# Reading a minibinder's interface with dTDP-4-dehydrorhamnose reductase

The target is dTDP-4-dehydrorhamnose reductase from Tessaracoccus coleopterorum, or possibly one domain of it: MYGQTKAAGEALVTTVPRHYLVRTSWVIGDGPNFVATMAGLAARGVTPTVVDDQYGRLTFTDELAAGIVHLLAGRPAYGTYHLTGAGPVQSWADIAADVYELCGRPRADVTPVSTATYAAGKQTAPRPQHSALSLDKIAATGFTPRPVAESLRAYLAELTRAD

The starting design is a 77-residue minibinder: QESSFLIMPDRRKAVSAYSDDGRFALRFRKENGKLKLDVYQFDGKTATLLASREVPLSADDEDFELEDDDEFERFLR

The predicted pose of the binder on its target:
Amino acid sequence: MYGQTKAAGEALVTTVPRHYLVRTSWVIGDGPNFVATMAGLAARGVTPTVVDDQYGRLTFTDELAAGIVHLLAGRPAYGTYHLTGAGPVQSWADIAADVYELCGRPRADVTPVSTATYAAGKQTAPRPQHSALSLDKIAATGFTPRPVAESLRAYLAELTRAD
Amino acid sequence: QESSFLIMPDRRKAVSAYSDDGRFALRFRKENGKLKLDVYQFDGKTATLLASREVPLSADDEDFELEDDDEFERFLR
């Protein structure tokens, strides 16, 4: 019912004439997340294997909030907006390597692997390459999403200070 | 993983919104006369504050009222 409820909810909301539907992905904030996990592994000297055939951009929750505030303050055209961090599209392996480097470890400590290799010994369907959500529409309203690289550095600085 | 938020600003009230996957919530609150937008994450028992930003008010928003969500409040720490 959860998945069915989600699909039904989205279908119903698209008939509302005055709304913002903000779509995002790969959300990173306080609490457990991929970035925090990789930082912990780096601190312990672990050399992980990370998939390299799923692509996207991280979205830090401060940036998510900033973009939503922008829409509410400026009231641009209603409709659906994509909101993620800006910059190059990265795989999870690329992100893990960036975290390792920022934590003082070699990027090579991260071993990239395909999803098929990761699931060796099982038949798994290949995952479609996740395309990055276009930021052109929200940028046209005057909101410039912060580059993921800048947000990542700031997040890791705060994460290590809080520990 | 993808999440989406429905935000309906046509009303004169700030409206809290939950993401379609149930993992996040947006909440508006007033603090010392300023309107704030908070982003929370649920862990099944507790809502954890992930981010907070001030929402600029305009002169047209001075009658702006917040919608109560007493049920959400029981998840705050």
């Amino acid at each position: 019912m959860y998945g069915q409820t989600k699909a039904a909810g989205e279908a119903l909301v698209t008939t509302v004439p005055r709304h913002y539907l903000v779509r995002t992905s790969w959300v990173i904030g306080d609490g457990p997340n991929f970035v925090a996990t990789m930082a912990g592994l780096a601190a312990r000297g672990v050399t992980p294997t990370v998939v390299d055939d799923q692509y996207g951009r991280l979205t830090f929750t401060d940036e998510l909030a900033a973009g939503i505030v922008h829409l509410l303050a400026g009231r641009p055209a209603y409709g659906t907006y994509h909101l993620t961090g800006a910059g190059p599209v990265q795989s999870w392996a690329d992100i893990a390597a960036d975290v390792y480097e920022l934590c003082g470890r070699p990027r090579a400590d991260v071993t990239p692997v395909s999803t098929a290799t990761y699931a060796a010994g099982k038949q798994t369907a290949p995952r479609p390459q996740h395309s990055a959500l276009s930021l052109d529409k929200i940028a046209a309203t005057g909101f410039t999403p912060r580059p993921v690289a800048e947000s990542l550095r700031a997040y890791l600085a705060e994460l290590t200070r809080a520990d | 993983q993808e999440s989406s938020f429905l935000i309906m600003p046509d009303r004169r009230k700030a409206v809290s919104a939950y993401s379609d996957d149930g993992r996040f919530a947006l909440r508006f609150r007033k603090e010392n006369g300023k309107l704030k937008l908070d982003v929370y994450q649920f862990d099944g028992k507790t809502a954890t504050l992930l981010a907070s930003r001030e929402v600029p008010l305009s002169a047209d928003d001075e009658d702006f009222e917040l919608e109560d969500d007493d049920e959400f409040e029981r998840f705050l720490r």

The site has two main parts. The binder's first strand pairs with a target strand, making backbone hydrogen bonds to Y20, V22 and T24. Alongside, binder residues L26, F28, L37 and V39 cover a target helix at A65, I68, V69 and L72. Target loops carrying R18, D30 and R75 border the site.

All the structures and outcomes here are computed predictions, judged at the interface, and none is measured. Each mutant is built from the best design so far, the template, and compared with it.

## The fifth strand and the edges of the site

The first mutant changes M to Q at position 8 and P to V at position 56. M8 grazes target V16, R18 and H19, while P56 brushes target V69 and A73. By the model, binding is about as likely as before, so the template stays. Q8 keeps the same faint contacts and V56 only skims A73, suggesting that neither position bears much load.

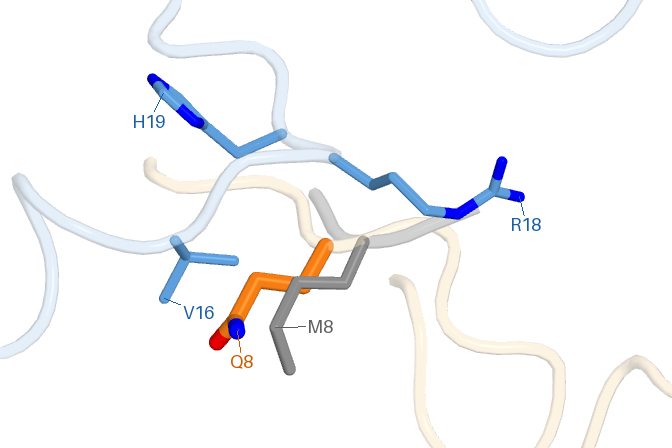
M to Q at binder position 8, with the old side chain in gray, the new one in orange and target V16, R18 and H19 in blue. Throughout, dashed lines are the polar contacts of just the one model drawn; a bond that most other predictions lack is treated as absent in the text.

Next comes L to S at position 49, where the leucine makes glancing contact with target D30. The predicted chance of binding hardly moves, and the mutation is left behind. Serine has no lasting contact with the target, so the leucine probably adds little.

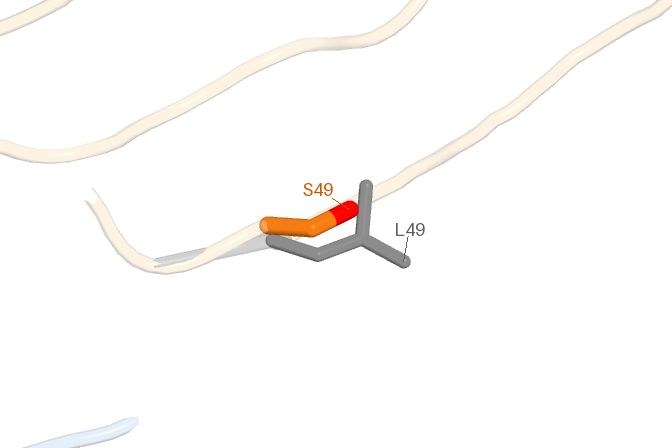
L to S at binder position 49, with no target residue close enough to draw.

Further along the strand is V to K at position 55. The valine only just reaches target V69. The model finds this mutant far more likely to bind, and it becomes the template.

K55 lies against target V69, L72 and A73. Elsewhere, binder F28 gains contact with target I68, binder R53 with V69, and binder D60 forms a backbone hydrogen bond to target R75. Lysine has a long hydrocarbon stem, which likely covers nonpolar surface beyond valine's reach while leaving the charged tip in water.

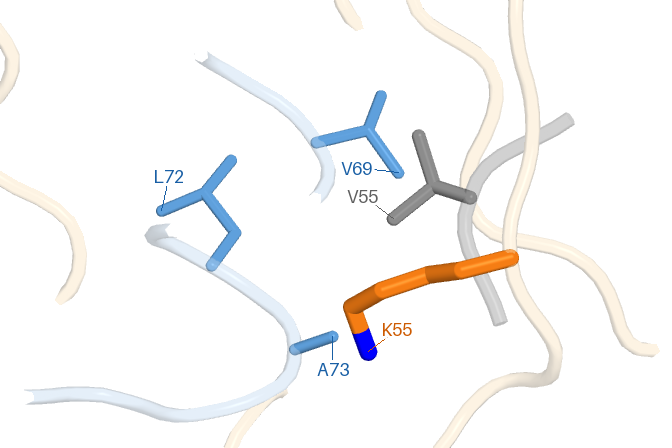
V to K at binder position 55, beside target V69, L72 and A73.

Binder L50 rests against target G29, D30 and T61. Changing L to Q at position 50 leaves the design about equally likely to bind in the model, and leucine stays. Glutamine holds on to T61 and hydrogen bonds to the D30 backbone, apparently an even trade of nonpolar contact for polar.

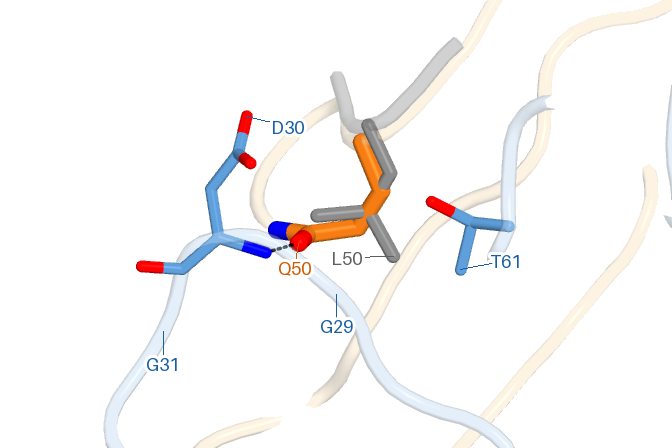
L to Q at binder position 50, with target G29, D30, G31 and T61.

Another mutant pairs P to Q at position 9 with Q to Y at position 41. P9 nestles among target Y20, L72 and R75, whereas Q41 just brushes target D30. Binding becomes far less likely, by the model, and both mutations are dropped.

Q9 merely grazes target R18, and binder S4 loses target R23. New contacts, including Y41 with target P32 and binder I7 with Y20 and L72, do not compensate. Losing a rigid, well-seated proline is a plausible cause, though the tyrosine may share the blame.

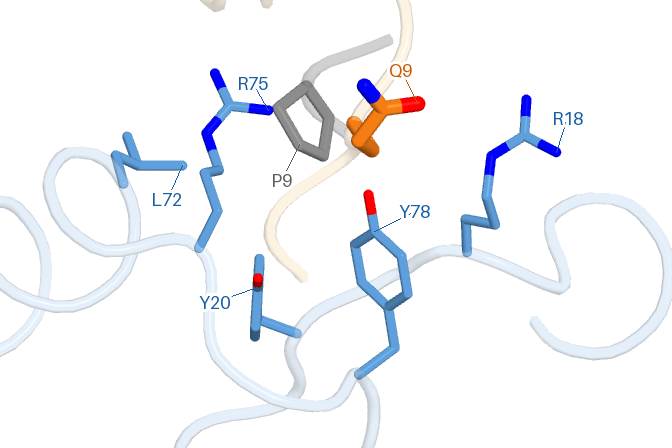
P to Q at binder position 9, with target R18, Y20, L72, R75 and Y78.

L to Y at position 50 again replaces the leucine lying on target G29, D30 and T61. This mutant is predicted to be less likely to bind and is set aside. Tyrosine keeps those neighbors and adds target G31, with a hydrogen bond to its backbone, but binder F28 loses target I68. Since glutamine is tolerated here, the bulky ring may be shifting how the binder sits on the helix.

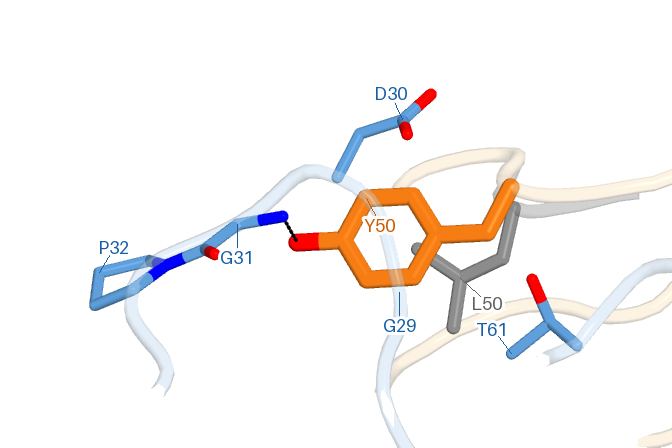
L to Y at binder position 50, with target G29, D30, G31, P32 and T61.

## Charged residues around the target helix

D to A at position 20 arrives with K to E at position 55. D20 sits near the like charge of target E10, and K55 spans target V69, L72 and A73. The model rates the pair far less likely to bind, so the template holds.

The binder can no longer be placed reliably on the target, leaving no new contacts to read. Reversing the charge at a sensitive position is a reasonable suspect, but its effect cannot be separated from the loss of D20.

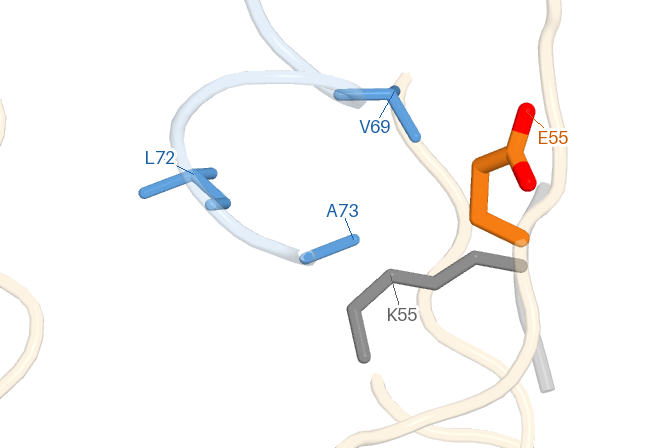
K to E at binder position 55, with target V69, L72 and A73.

The next mutant combines T to Q at position 48 and D to W at position 60. T48 has no stable target partner, while D60 leans on target R75 and makes a backbone hydrogen bond to it. The modelled likelihood of binding falls sharply, and neither mutation is kept.

Q48 skims target G31 and P32. W60 still meets R75 but lacks the hydrogen bond, and distant contacts vanish too, including binder P9 with target L72 and the salt bridge from binder R53 to target D62. A large ring replacing a small acid beside arginine may unsettle the fit, although neither mutation is tested alone.

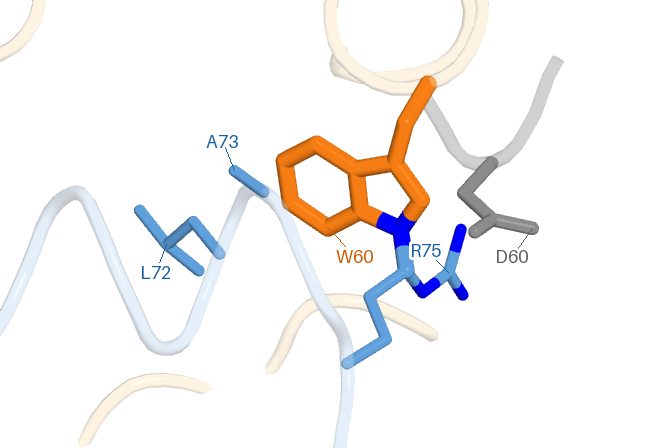
D to W at binder position 60, near target L72, A73 and R75.

Now take Q to R at position 41 with R to A at position 53. Q41 lightly touches target D30. R53 forms its salt bridge with target D62 and lies across A65, A66 and V69. By the model, this mutant is more likely to bind, and both mutations enter the template.

R41 hydrogen bonds to the D30 backbone, A53 retains A65 and V69, and binder D20 is no longer close to target E10. The gain could come from arginine's reach, a closer fit of alanine against the helix, or both. In this combination, the salt bridge is dispensable.

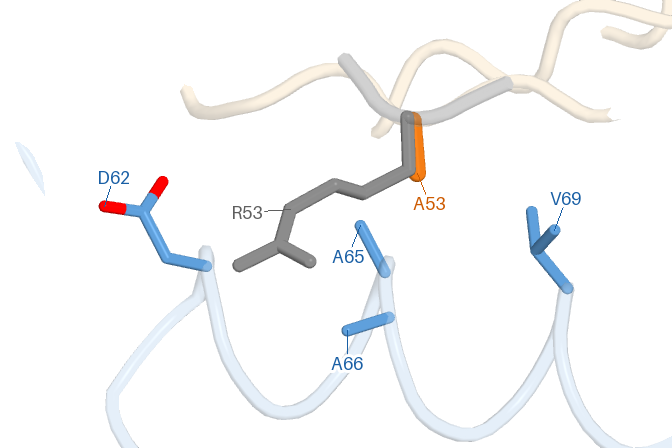
R to A at binder position 53, facing target D62, A65, A66 and V69.

## The paired strand and the binder's loops

Binder S3 shares a backbone hydrogen bond with target T24. With S to W at position 3, the design is far less likely to bind in the prediction, and serine stays. Tryptophan preserves that bond and presses against target T24, S25 and V27, yet binder S4 loses target R23. Its bulk may strain the strand pairing, though the contacts do not fully explain so large a drop.

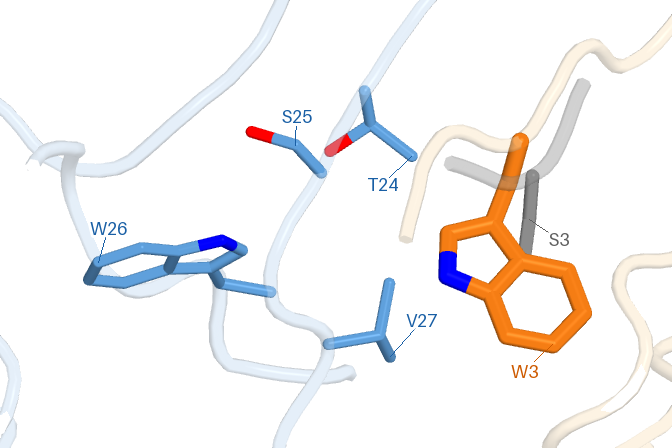
S to W at binder position 3, with target T24, S25, W26 and V27.

D to E at position 60 lengthens the acid that touches and hydrogen bonds to target R75. The model sees essentially the same chance of binding, and D60 remains. Glutamate only grazes R75, which suggests that this hydrogen bond is not essential by itself.

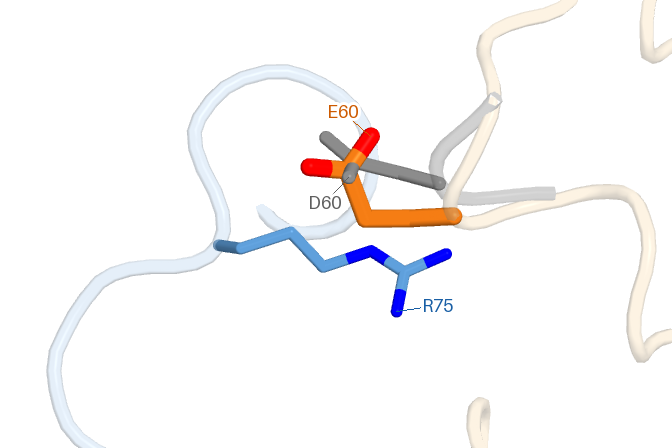
D to E at binder position 60, beside target R75.

E to S at position 2 comes with V to N at position 15. E2 forms a salt bridge with target R23, and V15 makes no consistent target contact. The result is more likely to bind, according to the model, and becomes the template.

S2 hydrogen bonds to target K6, while N15 also lacks a steady partner. A small polar residue may suit the start of the strand, but an indirect effect of asparagine on the binder's loop is possible too.

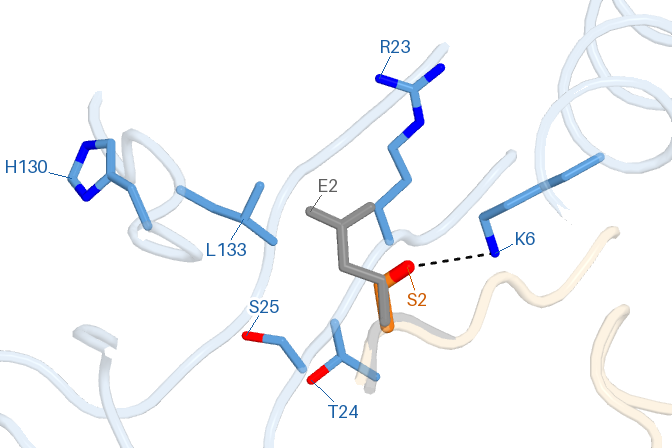
E to S at binder position 2, with target K6, R23, T24, S25, H130 and L133.

The following mutant joins L to E at position 6 with D to E at position 60. L6 covers target V13 and H19, and D60 holds target R75. Predicted binding is about as likely as for the template, which is retained. E6 gives up V13 but stays against H19 and hydrogen bonds to it, perhaps offsetting the loss. This time E60 preserves the contacts with R75.

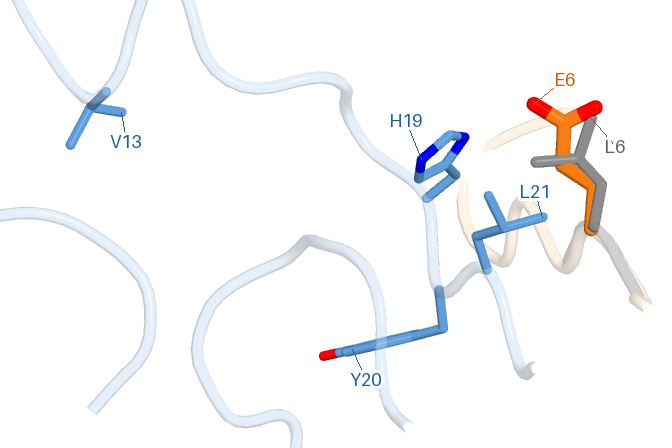
L to E at binder position 6, with target V13, H19, Y20 and L21.

## The target's D30 loop and the periphery

L to Q at position 50 is now combined with D to E at position 60. In this template, L50 touches target D30 and T61, and D60 engages target R75. The model finds binding neither more nor less likely, so neither is adopted. Q50 keeps its neighbors and adds a hydrogen bond to the D30 backbone, while E60 loosens its hold on R75. Both positions seem to accept modest substitutions.

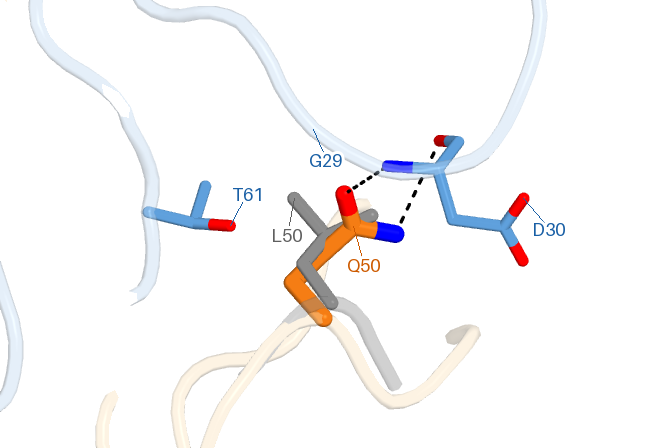
L to Q at binder position 50 in the double mutant, with target G29, D30 and T61.

L to Q at position 50 is then made alone, replacing the same leucine against target D30 and T61. The computed likelihood of binding stays level, and the template is unchanged. The hydrogen bond to D30 reappears. At a polar edge, such a bond may simply replace one with water.

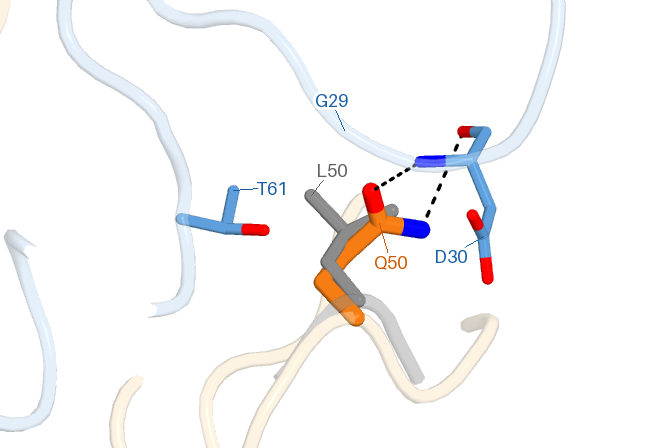
L to Q at binder position 50 alone, with target G29, D30 and T61.

A to M at position 14 alters a loop residue with no regular target contact. The mutant is about as likely to bind, by the model, and is not carried forward. Methionine finds no partner either, which probably explains the result.

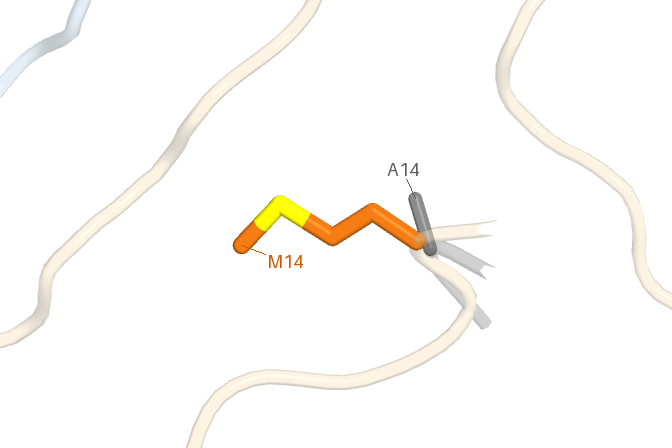
A to M at binder position 14, with no target residue near enough to show.

## The helix face and the strand near target H19

K to L at position 55 replaces the lysine stretched over target V69, L72 and A73. The model makes this mutant less likely to bind, so lysine stays.

Leucine reaches V69 and L72 but misses A73, which binder P56 picks up. Despite other gains, binder A53 loses V69 and binder D60 loses its hydrogen bond to target R75. With both valine and leucine trailing lysine, length, and perhaps positive charge, seems to matter more here than hydrophobicity.

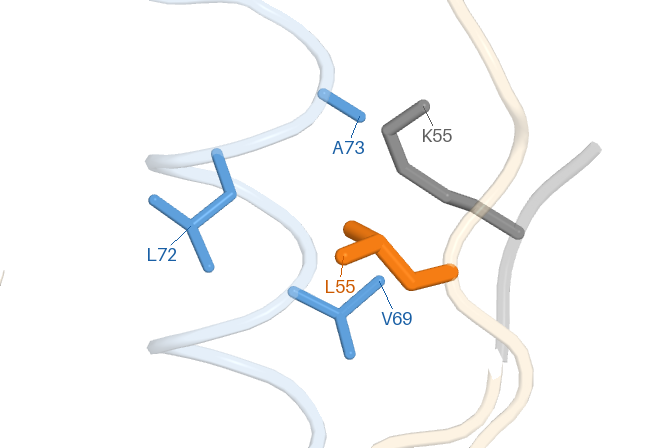
K to L at binder position 55, against target V69, L72 and A73.

L to E at position 6 is paired with M to P at position 8. L6 contacts target V13 and H19, and M8 now rests on target V16. Binding is less likely in the model, and the pair is discarded.

E6 again hydrogen bonds to H19, but P8 leaves V16 and only skims target R18 and H19. Binder P9 loses target R75, and binder K55 loses target L72. Because E6 is tolerated in another pairing, the likelier culprit is proline, which may constrain the loop next to P9.

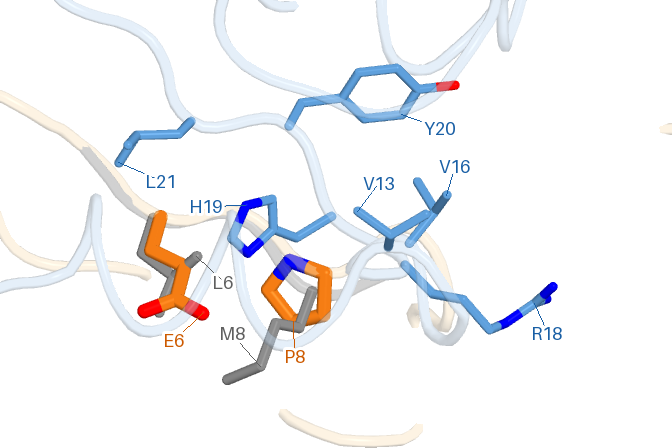
L to E at binder position 6 and M to P at position 8, with target V13, V16, R18, H19, Y20 and L21.

## The whole interface

The best design carries E to S at position 2, V to N at position 15, Q to R at position 41, R to A at position 53 and V to K at position 55. By the model, it is far more likely to bind than the start, and its interface is predicted with confidence.

Its sequence is: QSSSFLIMPDRRKANSAYSDDGRFALRFRKENGKLKLDVYRFDGKTATLLASAEKPLSADDEDFELEDDDEFERFLR

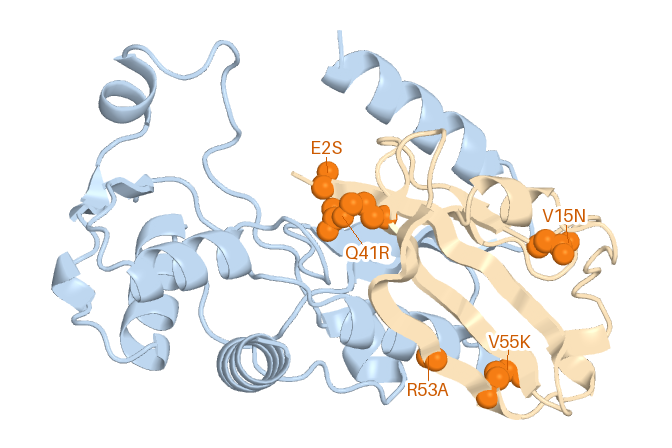
The final complex, with the target in pale blue, the binder in pale orange and side chains that differ from the start as orange spheres.

## What this target wants from a binder

The predictions favor a paired strand beside a hydrophobic face. Binder positions 1, 3, 5 and 7 make backbone hydrogen bonds to target W26, T24, V22 and Y20. Binder F5, I7, L26, F28, L37 and V39 cover the target helix from L64 to L72, though their importance is inferred from contacts alone.

The clearest preference is for lysine at binder position 55, long enough to span target V69, L72 and A73. Arginine at 41 with alanine at 53 is favored as a pair, as is serine at 2 with asparagine at 15. Position 50 accepts leucine or glutamine, and position 60 takes either acid beside target R75. The substitutions tried at 14 and 49 make little difference.

The predictions disfavor tryptophan at binder position 3 and tyrosine at 50, even though both add contacts, as well as shorter, branched side chains at 55. Evidence from paired mutations also cautions against replacing P9 or introducing proline at 8, glutamate at 55 or tryptophan at 60.